The target is a DUF302 domain-containing protein from Thermoprotei.

Target sequence: MHTITCKWSSFEECESRLIESIESAGMRIFAVIDHSKNAEDVGLNLSKTKLYIFGNPSAGTLLMQRRREIGYDLPLRVLLWEEDGKVNILYKLPSEIAREYGLTNLDILNKMDTTLQKNNRKHNPLRIDIPHETLKIKEKH

Starting minibinder: PSPAEKEEARFQFALKEEQYNGAVFQLNLHLDLPADSEEEEREYRRRLREYERQYREFRRQYEEFMRQ

The predicted pose of the binder on its target:
């Protein structure tokens, strides 16, 4: 879980930039929950606070098909709020959420290796050229 | 590949796509919202380029696998 302080003190400027950050990452905004408006509706004070609900529906659907329970924590959420002259942003990454539900890429590495070994290729037949990164992929079987 | 193997590959590609989109979202936040040093901006942009390269290569391998 990550919290950052917005560079701008204006809630509206931070909100506009947040929307651009979401959309430029190729994701859709599904809903916006205005917590401060909801508080006002019941006679309570809350400085500007909005929850943005966003994500990639095709990827989210495929994850839920494998592990339906992840739909409790999808789509992604970001909380934007004003407090003490600052505007704050709180969010989780999809990788953090997926890990909490036991969804990792280890299974695909194993499956891809197995499929390619059907063709009698015994060594790493998929070359993932990742410069300056070493992934220790434990060979099984 | 079997239909089951193709379903698993589709799932793993979806997971990789979510990881990539999340990384782009996070890096965009750091470039557009918080005040970071120029050194941190360069590091974030370098990481974005590396993730994009890895994602494109994985996508290419996935598409080749699915065509079989």
């Amino acid at each position: 879980m990550h919290t950052i302080t917005c560079k701008w003190s204006s809630f509206e400027e931070c909100e506009s930039r947040l929307i651009e950050s979401i959309e430029s990452a190729g994701m859709r905004i599904f809903a916006v929950i205005d917590h401060s408006k909801n508080a006002e509706d019941v006679g309570l004070n809350l400085s500007k606070t909005k929850l943005y609900i966003f994500g990639n529906p095709s990827a989210g659907t495929l994850l839920m098909q494998r592990r339906r329970e992840i739909g409790y924590d999808l789509p992604l959420r970001v909380l934007l709020w004003e407090e003490d002259g600052k505007v704050n942003i709180l969010y989780k990454l999809p990788s953090e959420i997926a890990r909490e539900y036991g969804l990792t890429n280890l299974d695909i590495l194993n499956k891809m290796d197995t499929t390619l070994q059907k063709n009698n290729r015994k060594h790493n037949p998929l070359r993932i050229d990742i410069p300056h990164e070493t992934l220790k992929i434990k060979e099984k079987h | 590949p079997s239909p089951a193997e193709k379903e698993e590959a589709r799932f793993q590609f979806a997971l990789k796509e979510e990881q990539y989109n999340g990384a782009v979202f996070q890096l965009n936040l750091h470039l557009d919202l918080p005040a970071d040093s120029e050194e941190e901006e360069r590091e974030y942009r370098r990481r974005l380029r590396e993730y994009e390269r890895q994602y494109r290569e994985f996508r290419r391998q996935y598409e080749e696998f699915m065509r079989q």

All structures and effects described here came from a prediction model, not from measurements, and may not reflect real binding.

With p.Gln12Tyr + p.Gly22Ile + p.Leu29Trp in the binder, predicted affinity fell. The model could no longer place it reliably. All three positions lay in the binder's first helix: Gln12 had rested against the target's Ile108, Gly22 had grazed Leu93 and Pro94, and Leu29 had sat against Ile4 and Tyr91. Every replacement was larger, so crowding was plausible, though no single substitution could be blamed.

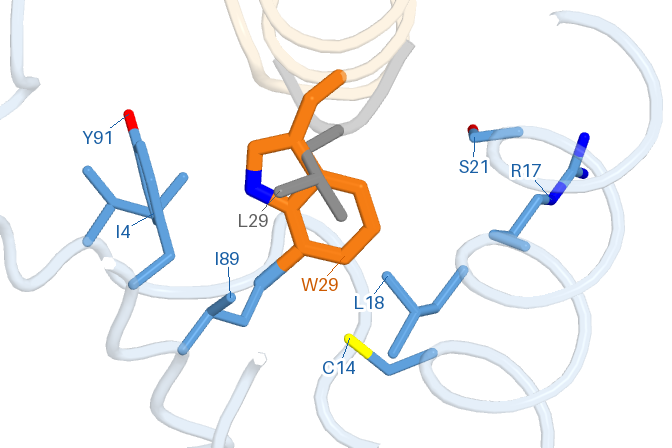
The p.Leu29Trp site near target Ile4, Ile89 and Tyr91, with the old side chain gray, the new one orange and target residues blue. Only one of the repeated predictions is pictured each time, with dashes for its possible hydrogen bonds; the text goes by what most predictions agree on, which may be fewer bonds.

Predicted binding after p.Phe11Glu + p.Gln19His + p.Phe25Met: reduced, tentatively, with no dependable placement. Binder Phe11 had covered the target's Leu63, Arg66 and Leu103, Gln19 had hydrogen-bonded to Asn105, and Phe25 had nestled among Ile22, Met27, Phe54 and Tyr91. Removing two aromatic rings from largely greasy surroundings, one in exchange for a charge, probably cost too much packing.

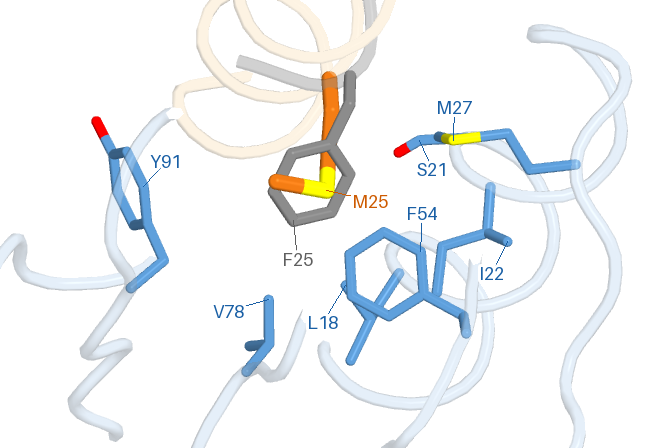
The p.Phe25Met site with target Ile22, Met27, Phe54 and Tyr91.

If tested, p.Gly22Glu + p.Arg53His was expected to come out behind the parent sequence. Again the complex was uncertain. Arg53, in the binder's second helix, had made no lasting contact, which put more suspicion on position 22. Glycine has no side chain, and a glutamate there may have forced bulk and charge against the target's Leu93 and Pro94.

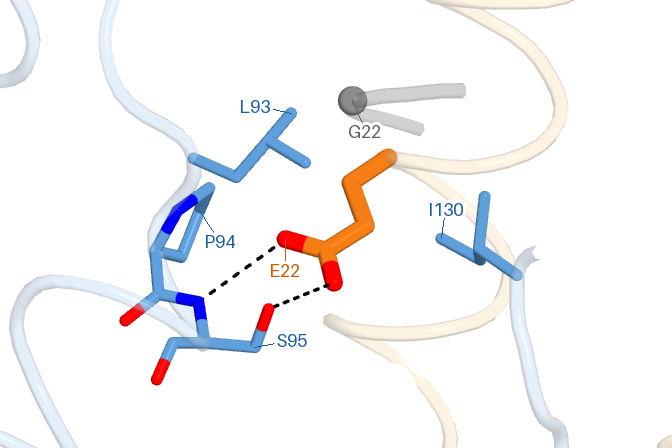
The p.Gly22Glu site with target Leu93, Pro94 and Ser95.

When p.Glu8Arg + p.Phe58Tyr went into the binder, modelled affinity roughly held. Reversing the charge at position 8 gave up a salt bridge with the target's Arg66, and the arginine lay along Ile108 and Met112 instead. The ring at binder position 58 moved from target Met112 to Ile128. Old contacts seemed to have been traded for equivalent ones, and the starting design remained the parent sequence.

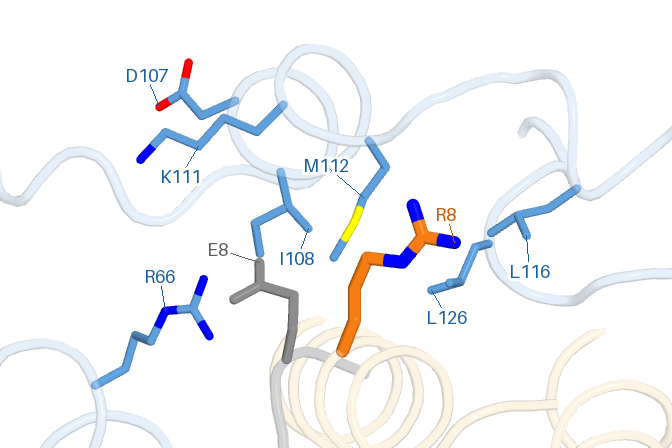
The p.Glu8Arg site with target Arg66, Ile108 and Met112.

Introduced into the parent sequence, p.Asn21Gln + p.Pro34Leu produced a large gain in predicted binding. Binder Asn21 had simply leaned on the target's Met27. Glutamine, one carbon longer, kept that contact and hydrogen-bonded to both Asn56 and the backbone of Gly26. Binder Leu34 touched target Ile4 as proline had, perhaps while better suiting the end of the first helix. The new hydrogen bonds offered the clearest explanation, though neither substitution was tried alone. Both were carried forward.

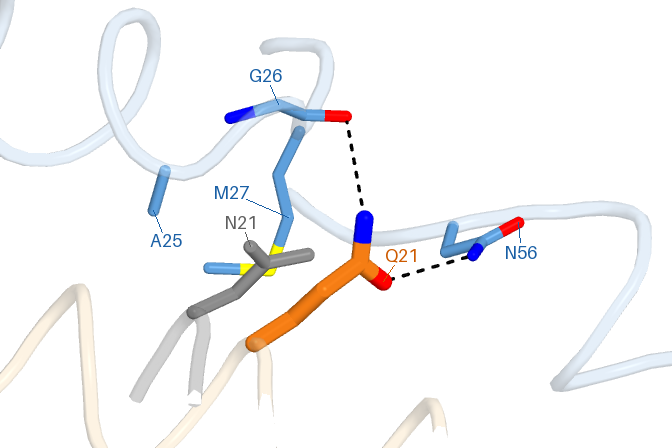
The p.Asn21Gln site with target Gly26, Met27 and Asn56.

Applying p.Ala14Glu + p.Phe25Tyr + p.Glu40Ala sent predicted binding sharply down. No reliable complex emerged. Binder Ala14 had touched the target's Leu62, and Glu40 had only skimmed Lys138. Phe25 had been enclosed by target residues including Leu18, Ile22, Met27, Phe54 and Tyr91. A tyrosine hydroxyl needs room and a hydrogen-bonding partner, and this pocket may have offered neither, although the other substitutions could have contributed.

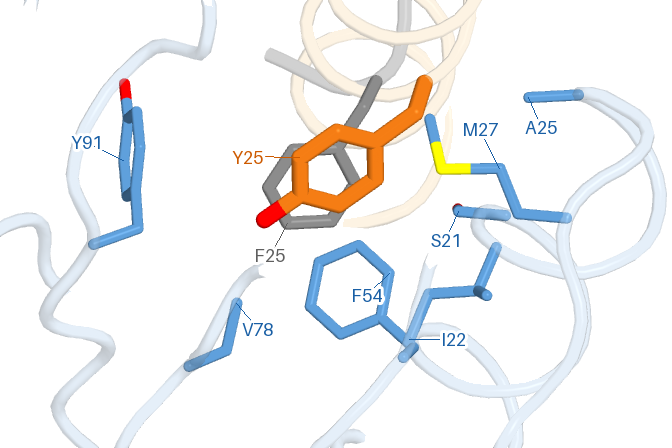
The p.Phe25Tyr site with target Ile22, Met27, Phe54 and Tyr91.

With the binder carrying p.Ala14Asp + p.Arg47Tyr, computed affinity held about steady. Asp14 still touched the target's Leu62, so an acidic residue could be accommodated there. In the binder's second helix, position 47 exchanged target Ile137 for Pro131. Other contacts formed along the target's tail while binder Phe11 and Leu15 each lost a partner, apparently balancing out. Neither substitution was kept.

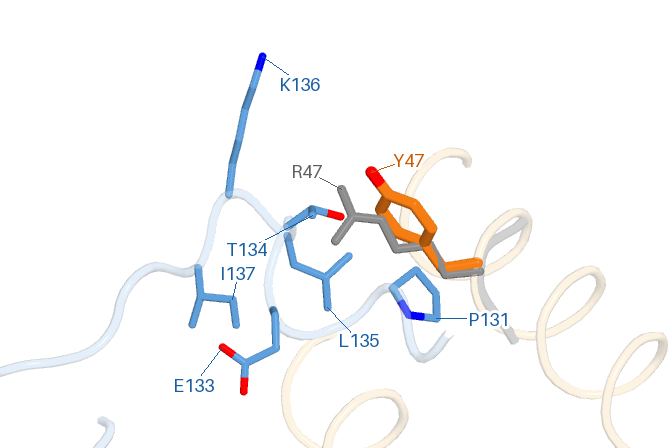
The p.Arg47Tyr site with target Pro131, Leu135 and Ile137.

Predicted binding after p.Gln19Leu + p.Arg47Gln + p.Phe58Tyr: improved, tentatively. Binder Leu19 added the target's Pro94 to an existing contact with Ser95, and Tyr58 added Leu126 to Leu109. Gln47 let go of target Ile137 and only brushed Leu135. Broader nonpolar contact may have helped, but p.Phe58Tyr had also appeared in a neutral step, and credit could not be divided. All three entered the parent sequence.

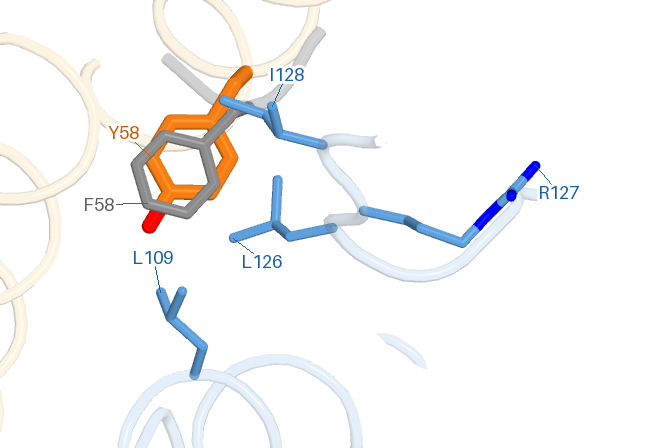
The p.Phe58Tyr site with target Leu109 and Leu126.

The variant with p.Lys16Val + p.Glu17Lys was expected to finish level with the parent sequence. Binder Lys16 had stretched across the target's Leu106 and Leu109, whereas the shorter valine met Ile128. Lys17 lost the hydrogen bond that glutamate had made to target Asn56. New contacts from binder Phe65 to target Thr115 and Leu116 may have compensated. The pair was set aside.

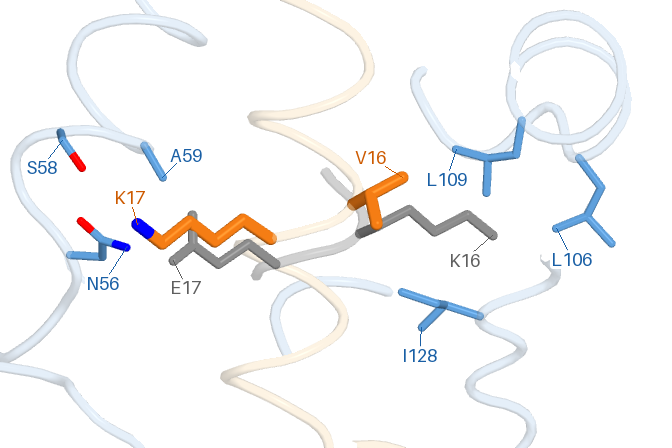
The p.Lys16Val and p.Glu17Lys sites with target Asn56, Leu106, Leu109 and Ile128.

When p.Arg53Glu was put into the binder, predicted affinity stayed about the same. Neither side chain engaged the target consistently, which probably explained why even a charge reversal mattered so little. Arg53 was retained. This tolerance also strengthened the suspicion that position 22 had been behind the earlier loss with p.Gly22Glu + p.Arg53His.

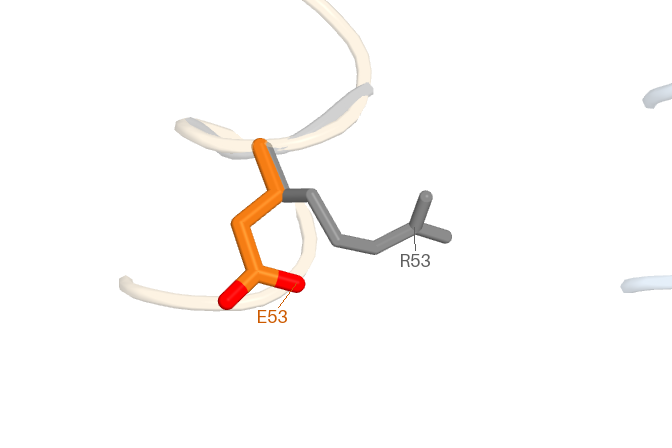
The p.Arg53Glu site, with the old binder laid onto the new pose and no target residue close enough to draw.

Introducing p.Phe11Asp + p.Gly22Trp + p.Leu33Asp produced a large loss in modelled binding. The binder's position became uncertain. Its Phe11 had lain against the target's Leu63 and Arg66, while Leu33 had contacted Cys6, Arg17 and Ile89 and made a backbone-to-backbone hydrogen bond with Lys7. Aspartate is a poor stand-in for either hydrophobic side chain, and tryptophan probably crowded target Leu93 and Pro94. Any of the three could have been responsible.

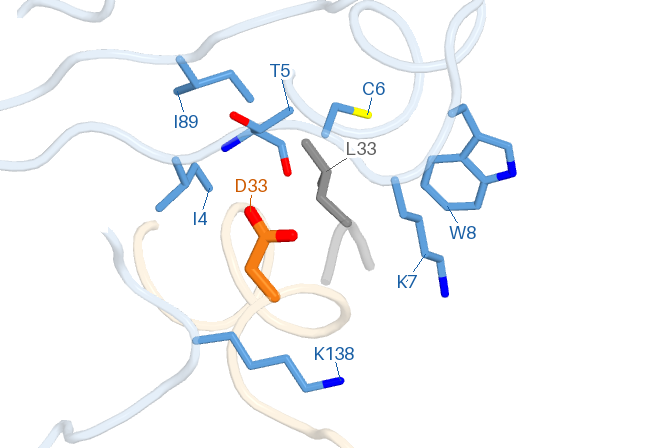
The p.Leu33Asp site, with the variant laid onto the earlier design's pose, near target Cys6, Lys7 and Ile89.

With p.Phe11Ile + p.Asn28Asp + p.Asp32Gly applied, predicted binding stayed essentially flat. Binder Ile11 kept the target's Arg66 but lost Leu63. Asp28 gave up a hydrogen bond to target Ser24 and formed a salt bridge with Arg17, while Gly32 dropped the old aspartate's hydrogen bond to Ser21. The polar contacts seemed to have been reshuffled without net benefit, and the parent sequence stood.

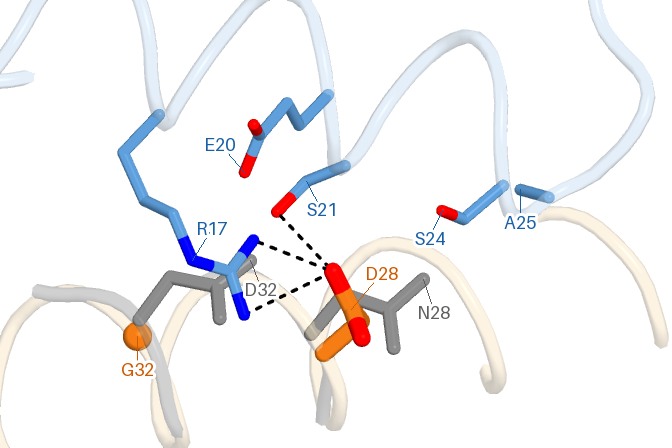
The p.Asn28Asp and p.Asp32Gly sites with target Arg17, Ser21 and Ser24.

Once the binder carried p.Leu19Asn + p.Leu27Phe + p.Tyr58Arg, its predicted affinity fell. Binder Asn19 lost the target's Pro94 but hydrogen-bonded to the Ser95 backbone, and Phe27 touched Ile130 in place of Leu135. Arg58 kept target Leu109 and Leu126, adding a salt bridge with Asp113 and a hydrogen bond to the Leu109 backbone. These contacts did not explain the decline, though polar groups must shed water to pair up, and new bonds need not repay that cost.

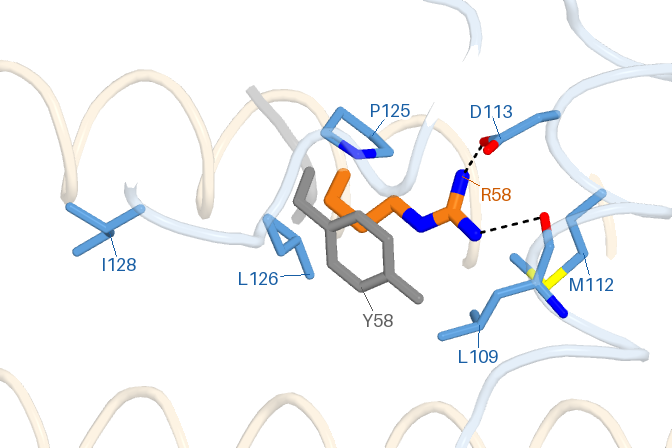
The p.Tyr58Arg site with target Leu109, Asp113 and Leu126.

Predicted binding after p.Asp32Asn: improved, tentatively. Near the end of the binder's first helix, asparagine preserved the hydrogen bond to the target's Ser21, and a backbone hydrogen bond with Arg17 appeared. Losing the negative charge near target Glu20 may also have helped, although uncharged glycine had brought no gain alongside other substitutions. A neutral side chain that could still hydrogen-bond seemed to suit the site, and Asn32 was carried forward.

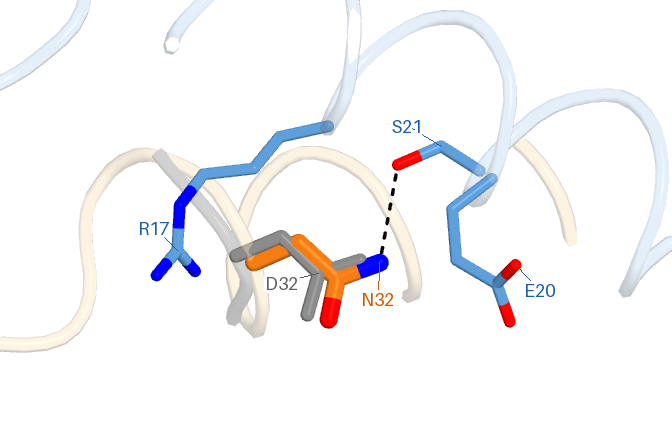
The p.Asp32Asn site with target Arg17, Glu20 and Ser21.

If tested, p.Leu29Ile + p.Asn32Phe + p.Glu40Asp was expected to come out about even with the parent sequence. Binder Ile29 kept the target's Ile4 and Ser21 and exchanged Tyr91 for Ile89, a modest shift for a similarly sized aliphatic residue. Phe32 lost the hydrogen bond to target Ser21 but lay against it and Glu20, perhaps making up the difference. Position 40 had no regular partner before or after. None was adopted.

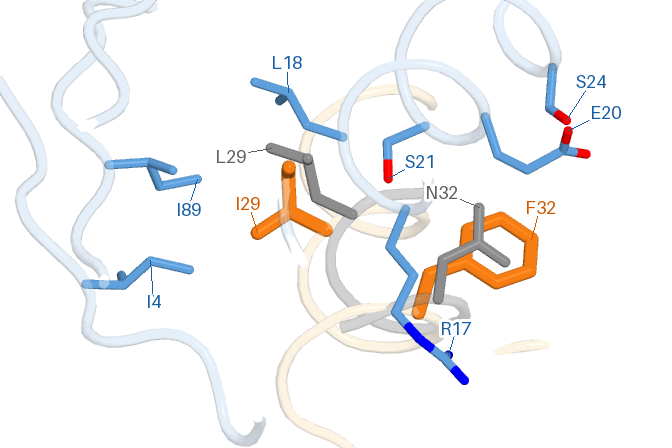
The p.Leu29Ile and p.Asn32Phe sites with target Ile4, Glu20, Ser21 and Ile89.

When p.Lys16Tyr + p.Leu19Gln + p.Tyr51Glu went into the binder, modelled affinity rose. Lys16 had by then been only grazing the target's His132, whereas Tyr16 settled against Ile130. Binder position 51 gave up its packing and hydrogen bond with that same isoleucine, and Gln19, back to its original identity, kept Ser95 but lost Pro94. Meanwhile, the unchanged binder Gln12 gained hydrogen bonds to target Asp107 and Ile108, so the benefit may have been partly indirect. All three substitutions were kept.

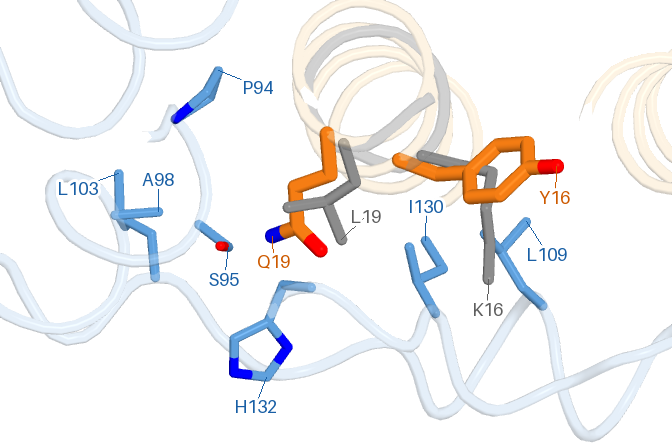
The p.Leu19Gln and p.Lys16Tyr sites, with the old binder laid onto the new pose, near target Pro94, Ser95, Ile130 and His132.

Introduced alone into the parent sequence, p.Leu29Tyr produced a large loss in predicted binding. The tyrosine still touched the target's Ile4 and Tyr91 and swapped Ser21 for Ile89, but the distant binder Gln12 lost hydrogen bonds to target Asp107 and Leu109. The ring may have been too bulky to let the helix seat properly, a reading consistent with the earlier tryptophan and isoleucine variants.

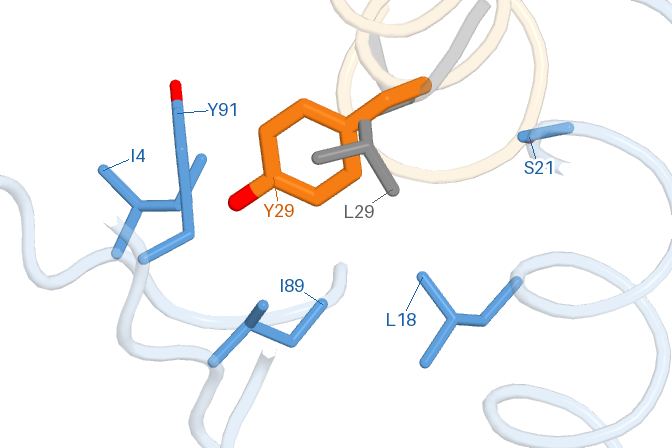
The p.Leu29Tyr site with target Ile4, Ser21, Ile89 and Tyr91.

Applying p.Leu15Asn + p.Gln21Glu brought computed binding down. Binder Leu15 had been surrounded by the target's Leu63, Leu103, Thr104 and Leu106, while asparagine retained only Leu63 and a hydrogen bond to the Leu103 backbone. Glu21 kept target Met27 and Asn56 but lost the bond to the Gly26 backbone, probably because a carboxylate cannot donate to a carbonyl as an amide can. Either loss could have mattered.

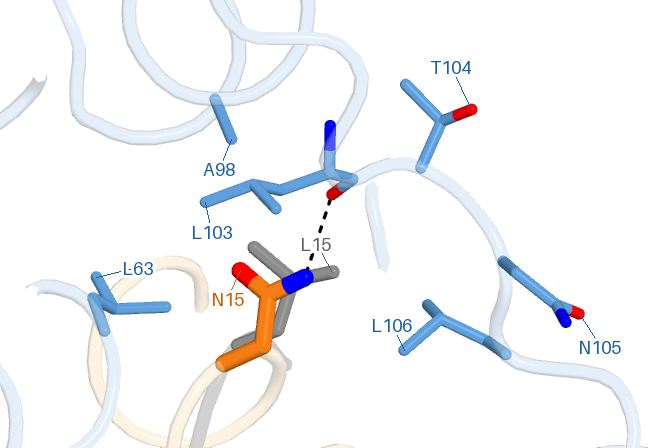
The p.Leu15Asn site with target Leu63, Leu103, Thr104 and Leu106.

With the binder carrying p.Glu5Asp + p.Glu18Asn + p.Leu29Glu, predicted affinity fell steeply. Binder Asp5, where glutamate had only skimmed the target's Ile108, formed a salt bridge with Lys111, and Asn18 added Ala59 and Leu63 to Pro94. Glu29 hydrogen-bonded to target Tyr91 but brought a charge up against Ile4. The whole binder shifted, and its Gln12 lost target Leu106 and Asp107. A partly buried charge at position 29 was a plausible cause, though it was not isolated.

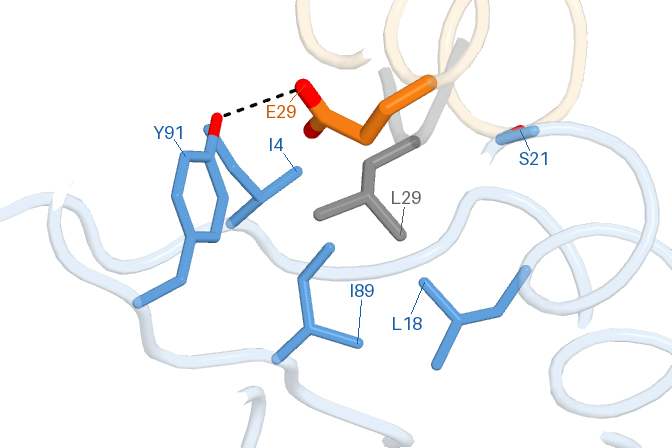
The p.Leu29Glu site with target Ile4, Leu18, Ile89 and Tyr91.

The best design overall carried p.Lys16Tyr + p.Asn21Gln + p.Asp32Asn + p.Pro34Leu + p.Arg47Gln + p.Tyr51Glu + p.Phe58Tyr. It was predicted to bind far better than the starting design, with a confidently modelled interface.

Final sequence: PSPAEKEEARFQFALYEEQYQGAVFQLNLHLNLLADSEEEEREYRRQLREEERQYREYRRQYEEFMRQ

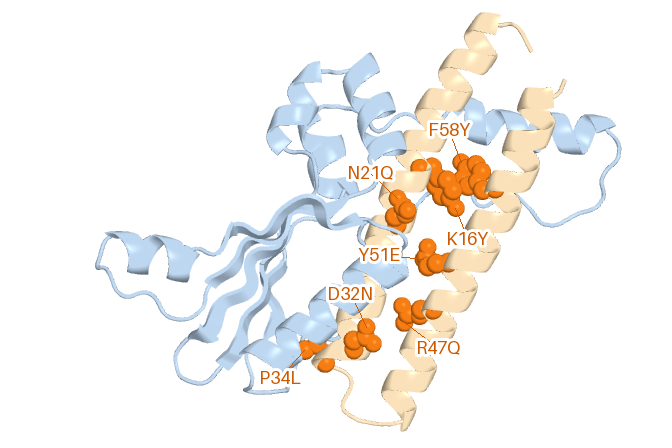
The whole final complex, with the target pale blue, the binder pale orange and side chains that differ from the start as orange spheres.

Against this target, the predictions favored a long first helix with well-fitted hydrophobic side chains: phenylalanine at binder position 25 in the pocket around target Met27, Phe54 and Tyr91, leucine or isoleucine at 29 against Ile4, and leucine at 15 and 33. Position 11 accepted phenylalanine or isoleucine. Aromatic residues at 16 and 58 covered the target's Ile130 and its Leu109 and Leu126, respectively. Between these anchors, the model favored neutral amides: binder Gln12 at the target loop around Asp107, Gln21 at Gly26 and Asn56, and Asn32 at Ser21.

The predictions argued most firmly against a bulky ring at binder position 29. With less certainty, since the substitutions came in groups, they also disfavored replacing Gly22, altering Phe25, making position 15 polar, and placing acids at 11, 21, 29 or 33. Extra salt bridges did not by themselves signal better predicted binding, which seemed to depend more on keeping the first helix snugly seated.